Editing a nanobody against a BON domain protein

The target is a BON domain-containing protein from the Terrabacteria group.

Target sequence, possibly a single domain: MPLEDKQTRRLVEREVAKHPIDSSLMTVAVINGVAYLGGRAGPLRGALGRGVDVKRELGLIAEAVSQLRGIQDVVNDVQLGL

Starting nanobody, numbered sequentially along the chain: QVQLVESGGGLVQAGGSLRLSCAASGFISSALPLAWYRQAPGKEREWVAAITVSDGRTKYADSVKGRFTISRDNAKNTVYLQMNSLKPEDTAVYYCYVFGYEEYWGQGTQVTVSA

Folding the sequences together gives this model.
Amino acid sequence: MPLEDKQTRRLVEREVAKHPIDSSLMTVAVINGVAYLGGRAGPLRGALGRGVDVKRELGLIAEAVSQLRGIQDVVNDVQLGL
Amino acid sequence: QVQLVESGGGLVQAGGSLRLSCAASGFISSALPLAWYRQAPGKEREWVAAITVSDGRTKYADSVKGRFTISRDNAKNTVYLQMNSLKPEDTAVYYCYVFGYEEYWGQGTQVTVSA
Repeated sequence: MPLEDKQTRRLVEREVAKHPIDSSLMTVAVINGVAYLGGRAGPLRGALGRGVDVKRELGLIAEAVSQLRGIQDVVNDVQLGL
Repeated sequence: QVQLVESGGGLVQAGGSLRLSCAASGFISSALPLAWYRQAPGKEREWVAAITVSDGRTKYADSVKGRFTISRDNAKNTVYLQMNSLKPEDTAVYYCYVFGYEEYWGQGTQVTVSA
């Protein structure tokens, strides 16, 4: 039900924020233990974004999210570009 | 502001079929999943099915797998729930749900399955 999914969503959001991409337009939903990653992501501005492959980072995010407590699957529906 | 309007509920005999619709209007991120929940009298809402907006990947609760199909029409911004082989246990108010920045729920549509 939504309460447990809300708690798990916060863990997913925290994990996404650790990665070196612009995730300000990303969305996260958790439904029955499945994390849905959506919205848009792009490179960070300036030196922080140099050399960063956003598509590869999204794959790393999905893998990290899959390891979180309460997550049984991850659906990556994030579009590239802000 | 998002508005969700469910329709297609009704009274049907066990073994019958219904098709629910959820028409969405207003601002909706194309990345947010759309879902159906249901709530039987005296029970908490339970998840039924979900579909991604961008590429249509689907997931179902075990209690409805093989009987219910969620689908969408991108041009109409509408999500459907085809319910086959209905059982009295499927009797509930069915809600359309969008999860994202804010939680958006529809008003619900009653499905009643008689023995």

Every structure and outcome here is computed, and none has been checked by experiment.

The first step is A35S/S54G/F99Y, an edit in each of the binder's CDR loops. The starting design, our template, has no reliable pose, so we cannot say what the old residues touch. True or false: binding changes very little? False; it is predicted to deteriorate. The variant cannot be placed reliably either, so no contacts explain the loss.

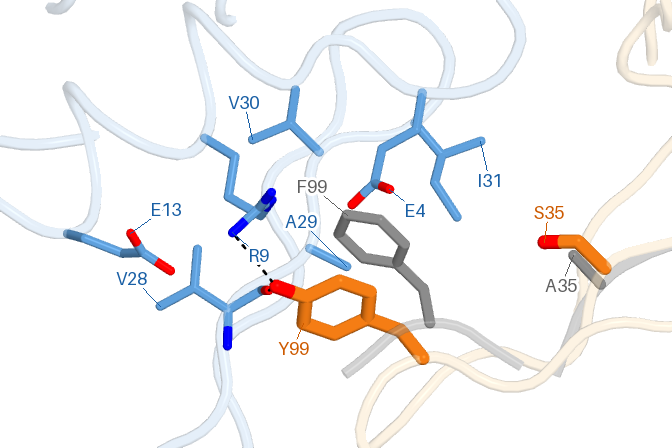
F99Y and A35S near target Arg9, Val28, Ala29 and Ile31, with old side chains gray, new ones orange and target residues blue. Each close-up shows one of several predicted models, with close polar atoms joined by dashes; some don't hold up in repeat predictions, and the text doesn't count them.

Does A31F, which enlarges a CDR1 alanine with no known partners, strengthen, weaken or preserve binding? It roughly preserves it, by this prediction. The pose remains uncertain, and the template keeps Ala31.

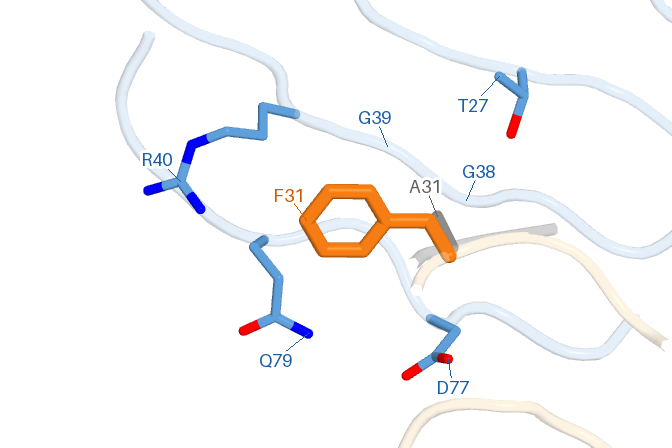
A31F with target Thr27, Gly38, Arg40 and Asp77.

Is A50N/S54Y, which puts larger side chains into CDR2, worth making? Probably not; binding is predicted to fall. Without a dependable pose before or after, the cause stays open.

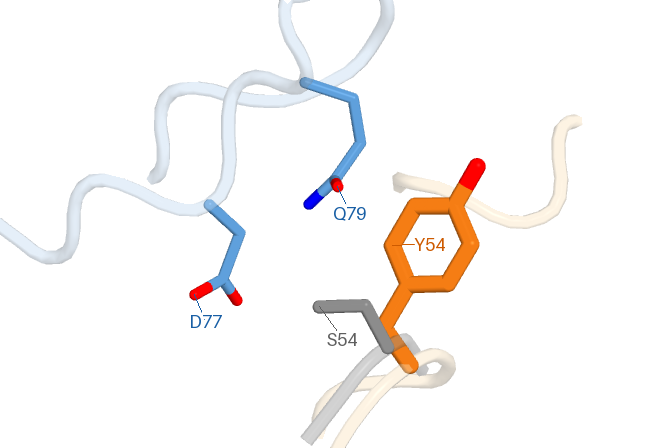
S54Y beside target Asp77 and Gln79.

Does A35S alone, adding a hydroxyl in CDR1, favour binding or disfavour it? The prediction disfavours it. This edit may therefore have contributed to the first step's loss, though no contact tells us how.

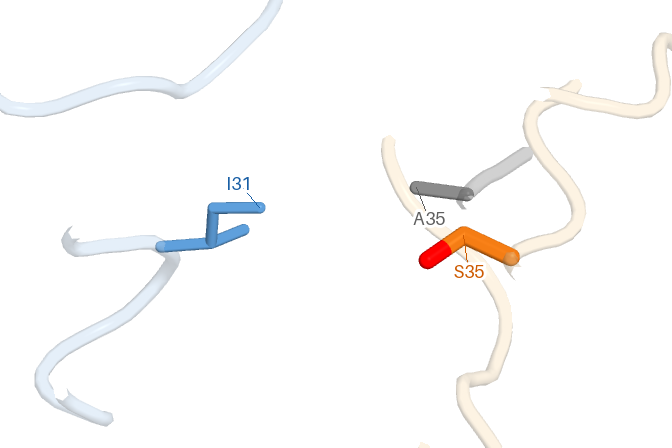
A35S beside target Ile31.

How does P33W/S54H/K59L look, with its new aromatic rings and the removal of a positive charge? Poor; modelled binding deteriorates. There is still no trustworthy pose, and the edits' effects cannot be separated.

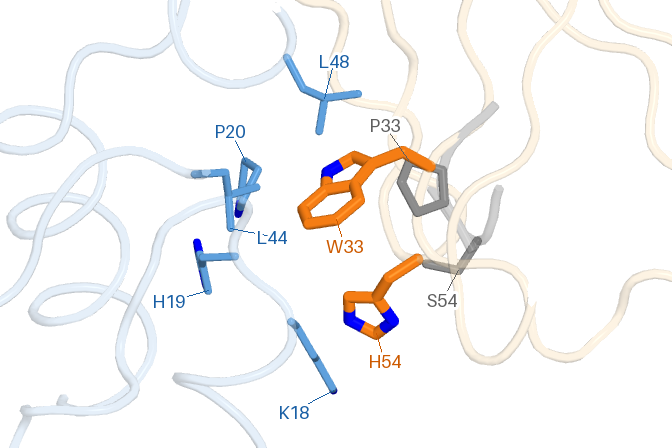
P33W and S54H near target Lys18, His19 and Pro20, with the old binder laid onto the new pose.

Judge P33M/K59Y/E103W, which makes the loops more hydrophobic: does binding drop? Yes, it is predicted to drop. Greasy side chains help when they meet a matching surface, and no clear fit emerges here.

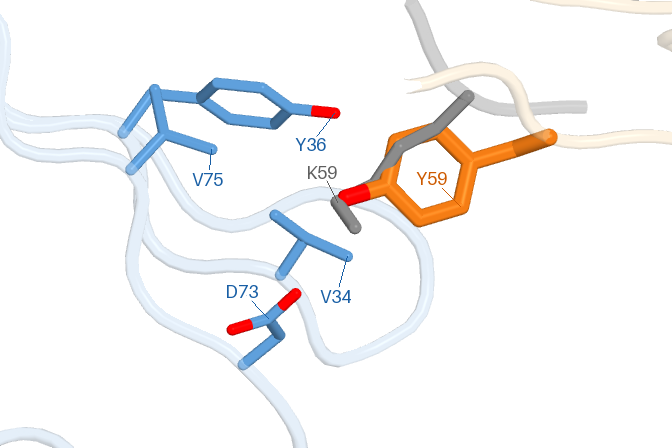
K59Y with target Val34, Tyr36, Asp73 and Val75.

True or false: A31P/A35R, placing a rigid proline and a long, charged arginine in CDR1, leaves binding much as it is? False; computed binding worsens. The placement is too uncertain to suggest why.

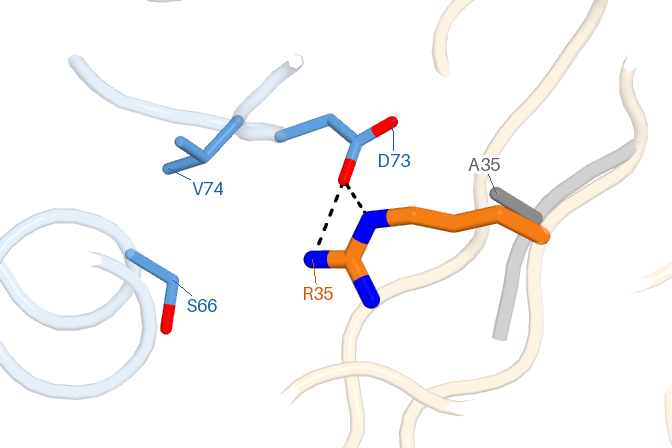
A35R near target Ser66, Asp73 and Val74, with the old binder laid onto the new pose.

What is your best estimate for L32N/R57K, which makes a CDR1 leucine polar and exchanges one positive residue for another in CDR2? It weakens binding, by this prediction, again without a settled pose. None of the edits so far is carried forward.

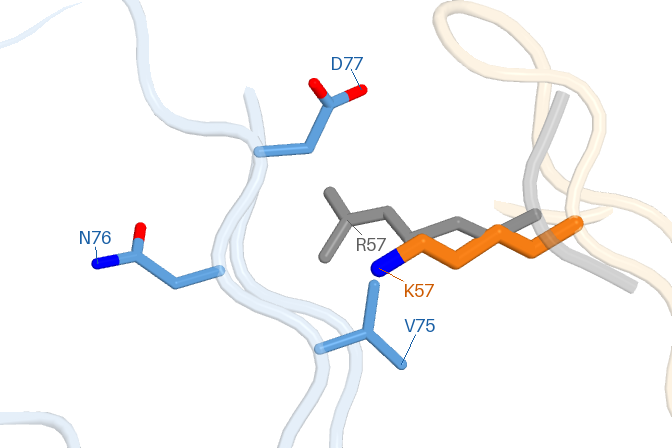
R57K with target Val75, Asn76 and Asp77.

Consider P33D/D55S, which replaces a CDR1 proline with an acid and removes an acid from CDR2, at positions whose contacts are unknown. Worth it? Probably, yes: a large gain in binding is predicted, and this becomes the template. A credible pose appears, with binder Ser55 hydrogen bonding to target Asp77, while binder Asp33 finds no lasting partner. The old Asp55 may have repelled that target acid, but losing the proline could also reshape CDR1, so neither edit gets sole credit.

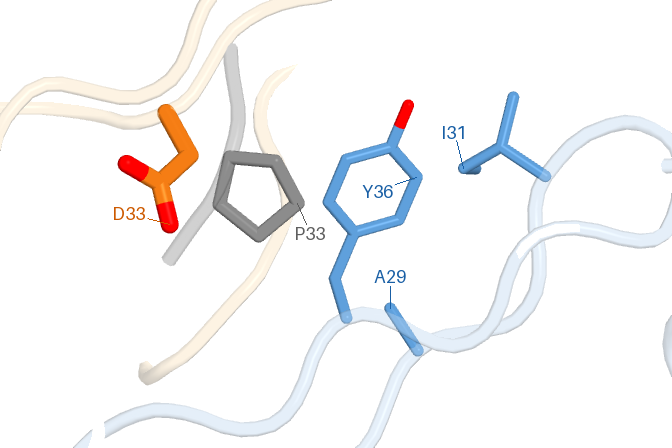
P33D with target Ala29, Ile31 and Tyr36.

Binder Ser54 now rests against target Asp77. Does S54R favour binding or disfavour it? The prediction favours it, and Arg54 joins the template. The arginine lies against both Asp77 and Gln79 of the target. Its longer reach and positive charge probably suit this acidic loop, and as the only edit it can take the credit.

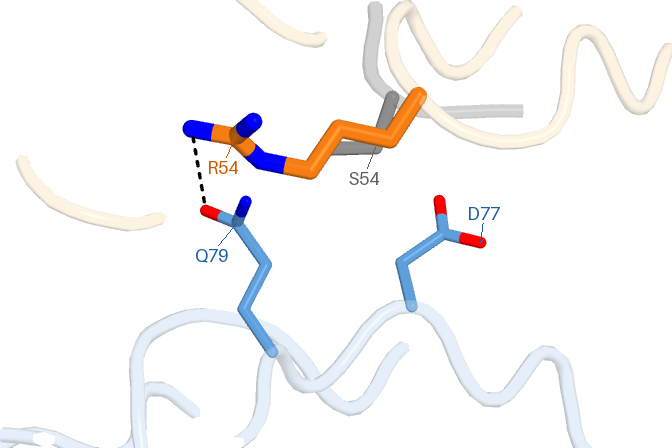
S54R beside target Asp77 and Gln79.

How does D33V/E103D look, given that binder Asp33 has no steady contact and Glu103, in CDR3, forms a salt bridge with target Arg9? Promising: predicted binding improves, and both edits are kept. Val33 packs against target Ile31 and Tyr36, while Asp103 hydrogen bonds to the backbone of target Met1. Binder Leu32 also settles onto target Thr27, Val28 and Tyr36. In exchange, binder Arg57 loses its salt bridge to target Asp73, and binder Phe99 leaves target Ile31 and Tyr36. Valine plausibly suits this hydrophobic strand surface better than a charged aspartate, though its effect is not isolated.

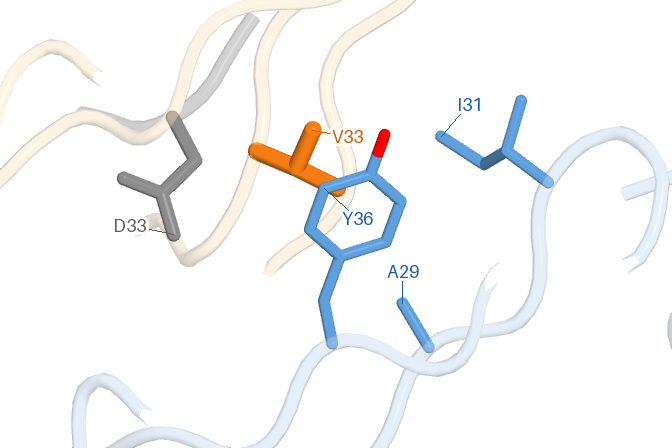
D33V with target Ala29, Ile31 and Tyr36.

In this template, binder Arg54 touches target Gln79 and holds Asp77 through a salt bridge and a hydrogen bond to its backbone. Binder Arg57 rests on target Val75, and binder Phe99 covers target Met1, Arg9, Thr27, Val28 and Ala29. Judge R54G/R57K/F99L: does binding drop? Yes, the predicted drop is large, and the template stands. Gly54 only grazes Asp77, Lys57 still meets Val75, and Leu99 retains just Met1 and Ala29. Binder Thr52 and Ser55 gain hydrogen bonds to Asp77, but binder Tyr37 leaves target Pro2. Losing the arginine's grip and the ring's broad coverage together is the likely cost.

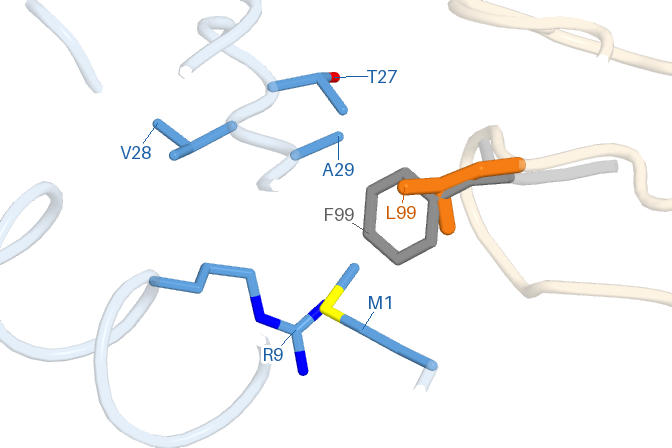
F99L with target Met1, Arg9, Thr27, Val28 and Ala29.

Binder Leu32 sits on target Thr27, Val28, Ala29 and Tyr36, and binder Lys59 pairs with target Asp73. True or false: L32F/K59H changes binding very little? False; predicted binding deteriorates sharply, and neither edit is kept. Phe32 retains the leucine's partners and adds target Gly38, while His59 touches target Val34 and Tyr36 and hydrogen bonds to Tyr36 and Asp73. The binder loses its salt bridges from positions 54 and 59 and Tyr97's hold on target Met1, although its Arg57 now pairs with Asp73. Perhaps the rings shift the binder off its better anchors; the local contacts alone would not explain such a loss.

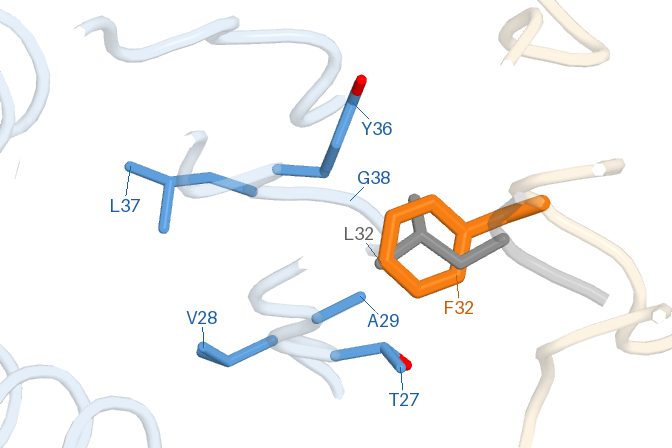
L32F with target Thr27, Val28, Ala29, Tyr36 and Gly38.

Binder Leu34 and Tyr101 make no consistent target contact, and Gly100 only brushes target Thr27. Would you expect L34A/G100A/Y101D to strengthen, weaken or preserve binding? It strengthens it, by this prediction, and all three edits enter the template. The new residues touch no more than the old ones. Elsewhere, binder Asp103 gains a salt bridge with target Lys6, while binder Tyr97 loses its hydrogen bond to target Met1 and binder Phe99 leaves target Val28. The benefit may be indirect, through loop shape or charge, and cannot be assigned to one edit.

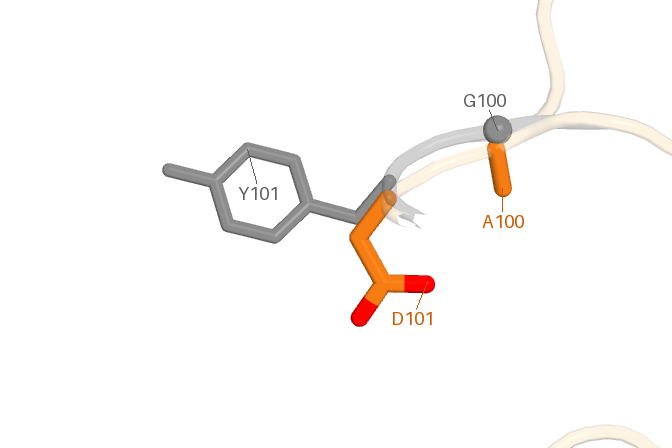
G100A and Y101D, with no target residue close enough to be drawn.

Now take K59R/F99I/A100N. Binder Lys59 pairs with target Asp73, Phe99 lies on target Met1, Thr27 and Ala29, and Ala100 skims Thr27. Is it worth making? Probably not; binding is predicted to fall, so the template stays. Arg59 keeps the salt bridge and adds target Val34, and Asn100 still hardly reaches Thr27. Ile99 meets target Ala29 and Ile31 but gives up Met1 and Thr27, and binder Asp103 loses target Lys6. A looser fit of CDR3 against the target's N-terminal region may be responsible.

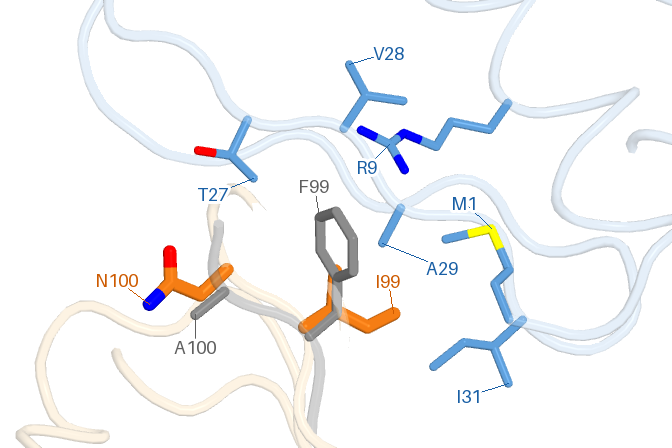
F99I and A100N with target Met1, Thr27, Ala29 and Ile31.

Binder Asp103 holds target Met1 and Lys6, while binder Lys59 bridges to target Asp73. Does K59R/D103N favour binding or disfavour it? The prediction disfavours it, and the edits are dropped. Arg59 again keeps its bridge, but Asn103 makes only glancing contact with target Met1 and Arg9. Binder Phe99 also slips from Met1 and Thr27 to Val28 on the target, as binder Trp105 reaches Met1. A neutral amide cannot form the salt bridge to Lys6, which may explain the loss, although Arg59 could share the blame.

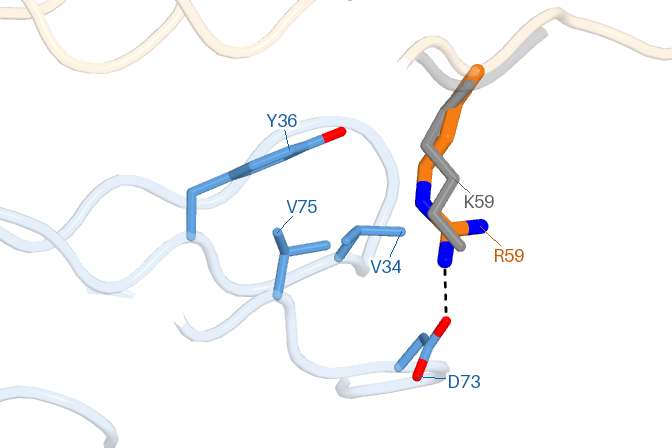
K59R with target Val34, Tyr36, Asp73 and Val75.

How does R54Y/D103L look, when binder Arg54 engages target Asp77 and Gln79, and binder Asp103 engages target Met1 and Lys6? Poor; modelled binding deteriorates, and the template is unchanged. Tyr54 still packs against Asp77 and Gln79 and hydrogen bonds to Asp77 through its own backbone, but Leu103 has no stable partner. Binder Tyr37 moves from target Pro2 to Leu3, and binder Tyr97 leaves target Met1 and Ile31. Neutral side chains probably cannot make up for the lost charge pairs.

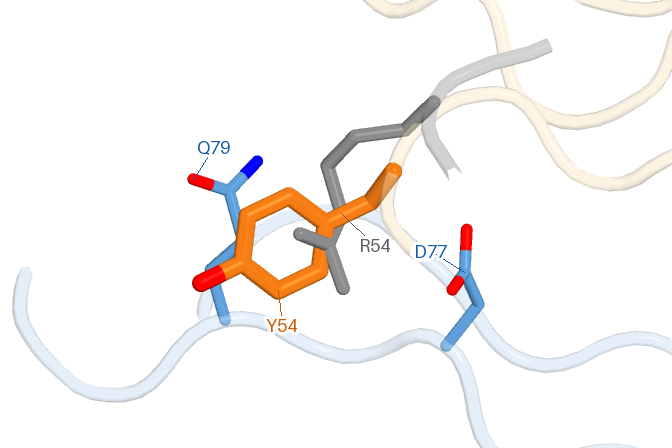
R54Y beside target Asp77 and Gln79.

The best design overall carries P33V/L34A/S54R/D55S/G100A/Y101D/E103D. It has a confidently modelled interface and is predicted to bind far better than the start.

Final sequence: QVQLVESGGGLVQAGGSLRLSCAASGFISSALVAAWYRQAPGKEREWVAAITVRSGRTKYADSVKGRFTISRDNAKNTVYLQMNSLKPEDTAVYYCYVFADEDYWGQGTQVTVSA

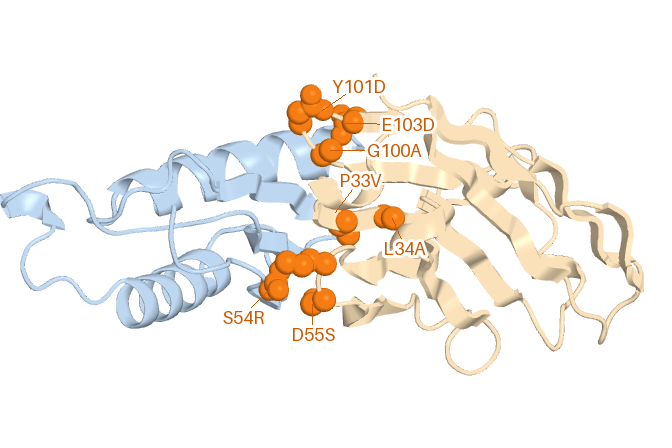
The whole final complex, with the target pale blue, the binder pale orange and side chains that differ from the start as orange spheres.

What, then, does this target want from a binder? The predictions favour hydrophobic cover for its strands. Binder Leu32 and Val33 lie across target Thr27, Val28, Ala29, Ile31 and Tyr36, while the ring of binder Phe99 spans target Met1, Thr27 and Ala29. The binder's Tyr97 and framework Trp47 add packing on target Ile31, though neither was varied.

Around that patch, the predictions favour complementary charges and hydrogen bonds: binder Arg54 and a small, neutral Ser55 at target Asp77, binder Lys59 at target Asp73, and binder Asp103 at target Lys6 and the Met1 backbone. Only the gain from Arg54 is isolated; the other preferences are inferred from combined edits.

The same predictions advise against removing those charges, placing an acid at binder position 55, enlarging Leu32 to a ring or trading Phe99 for a smaller aliphatic residue. They also caution against judging an edit by its own contacts, since a side chain can touch more of the target while the interface as a whole fares worse.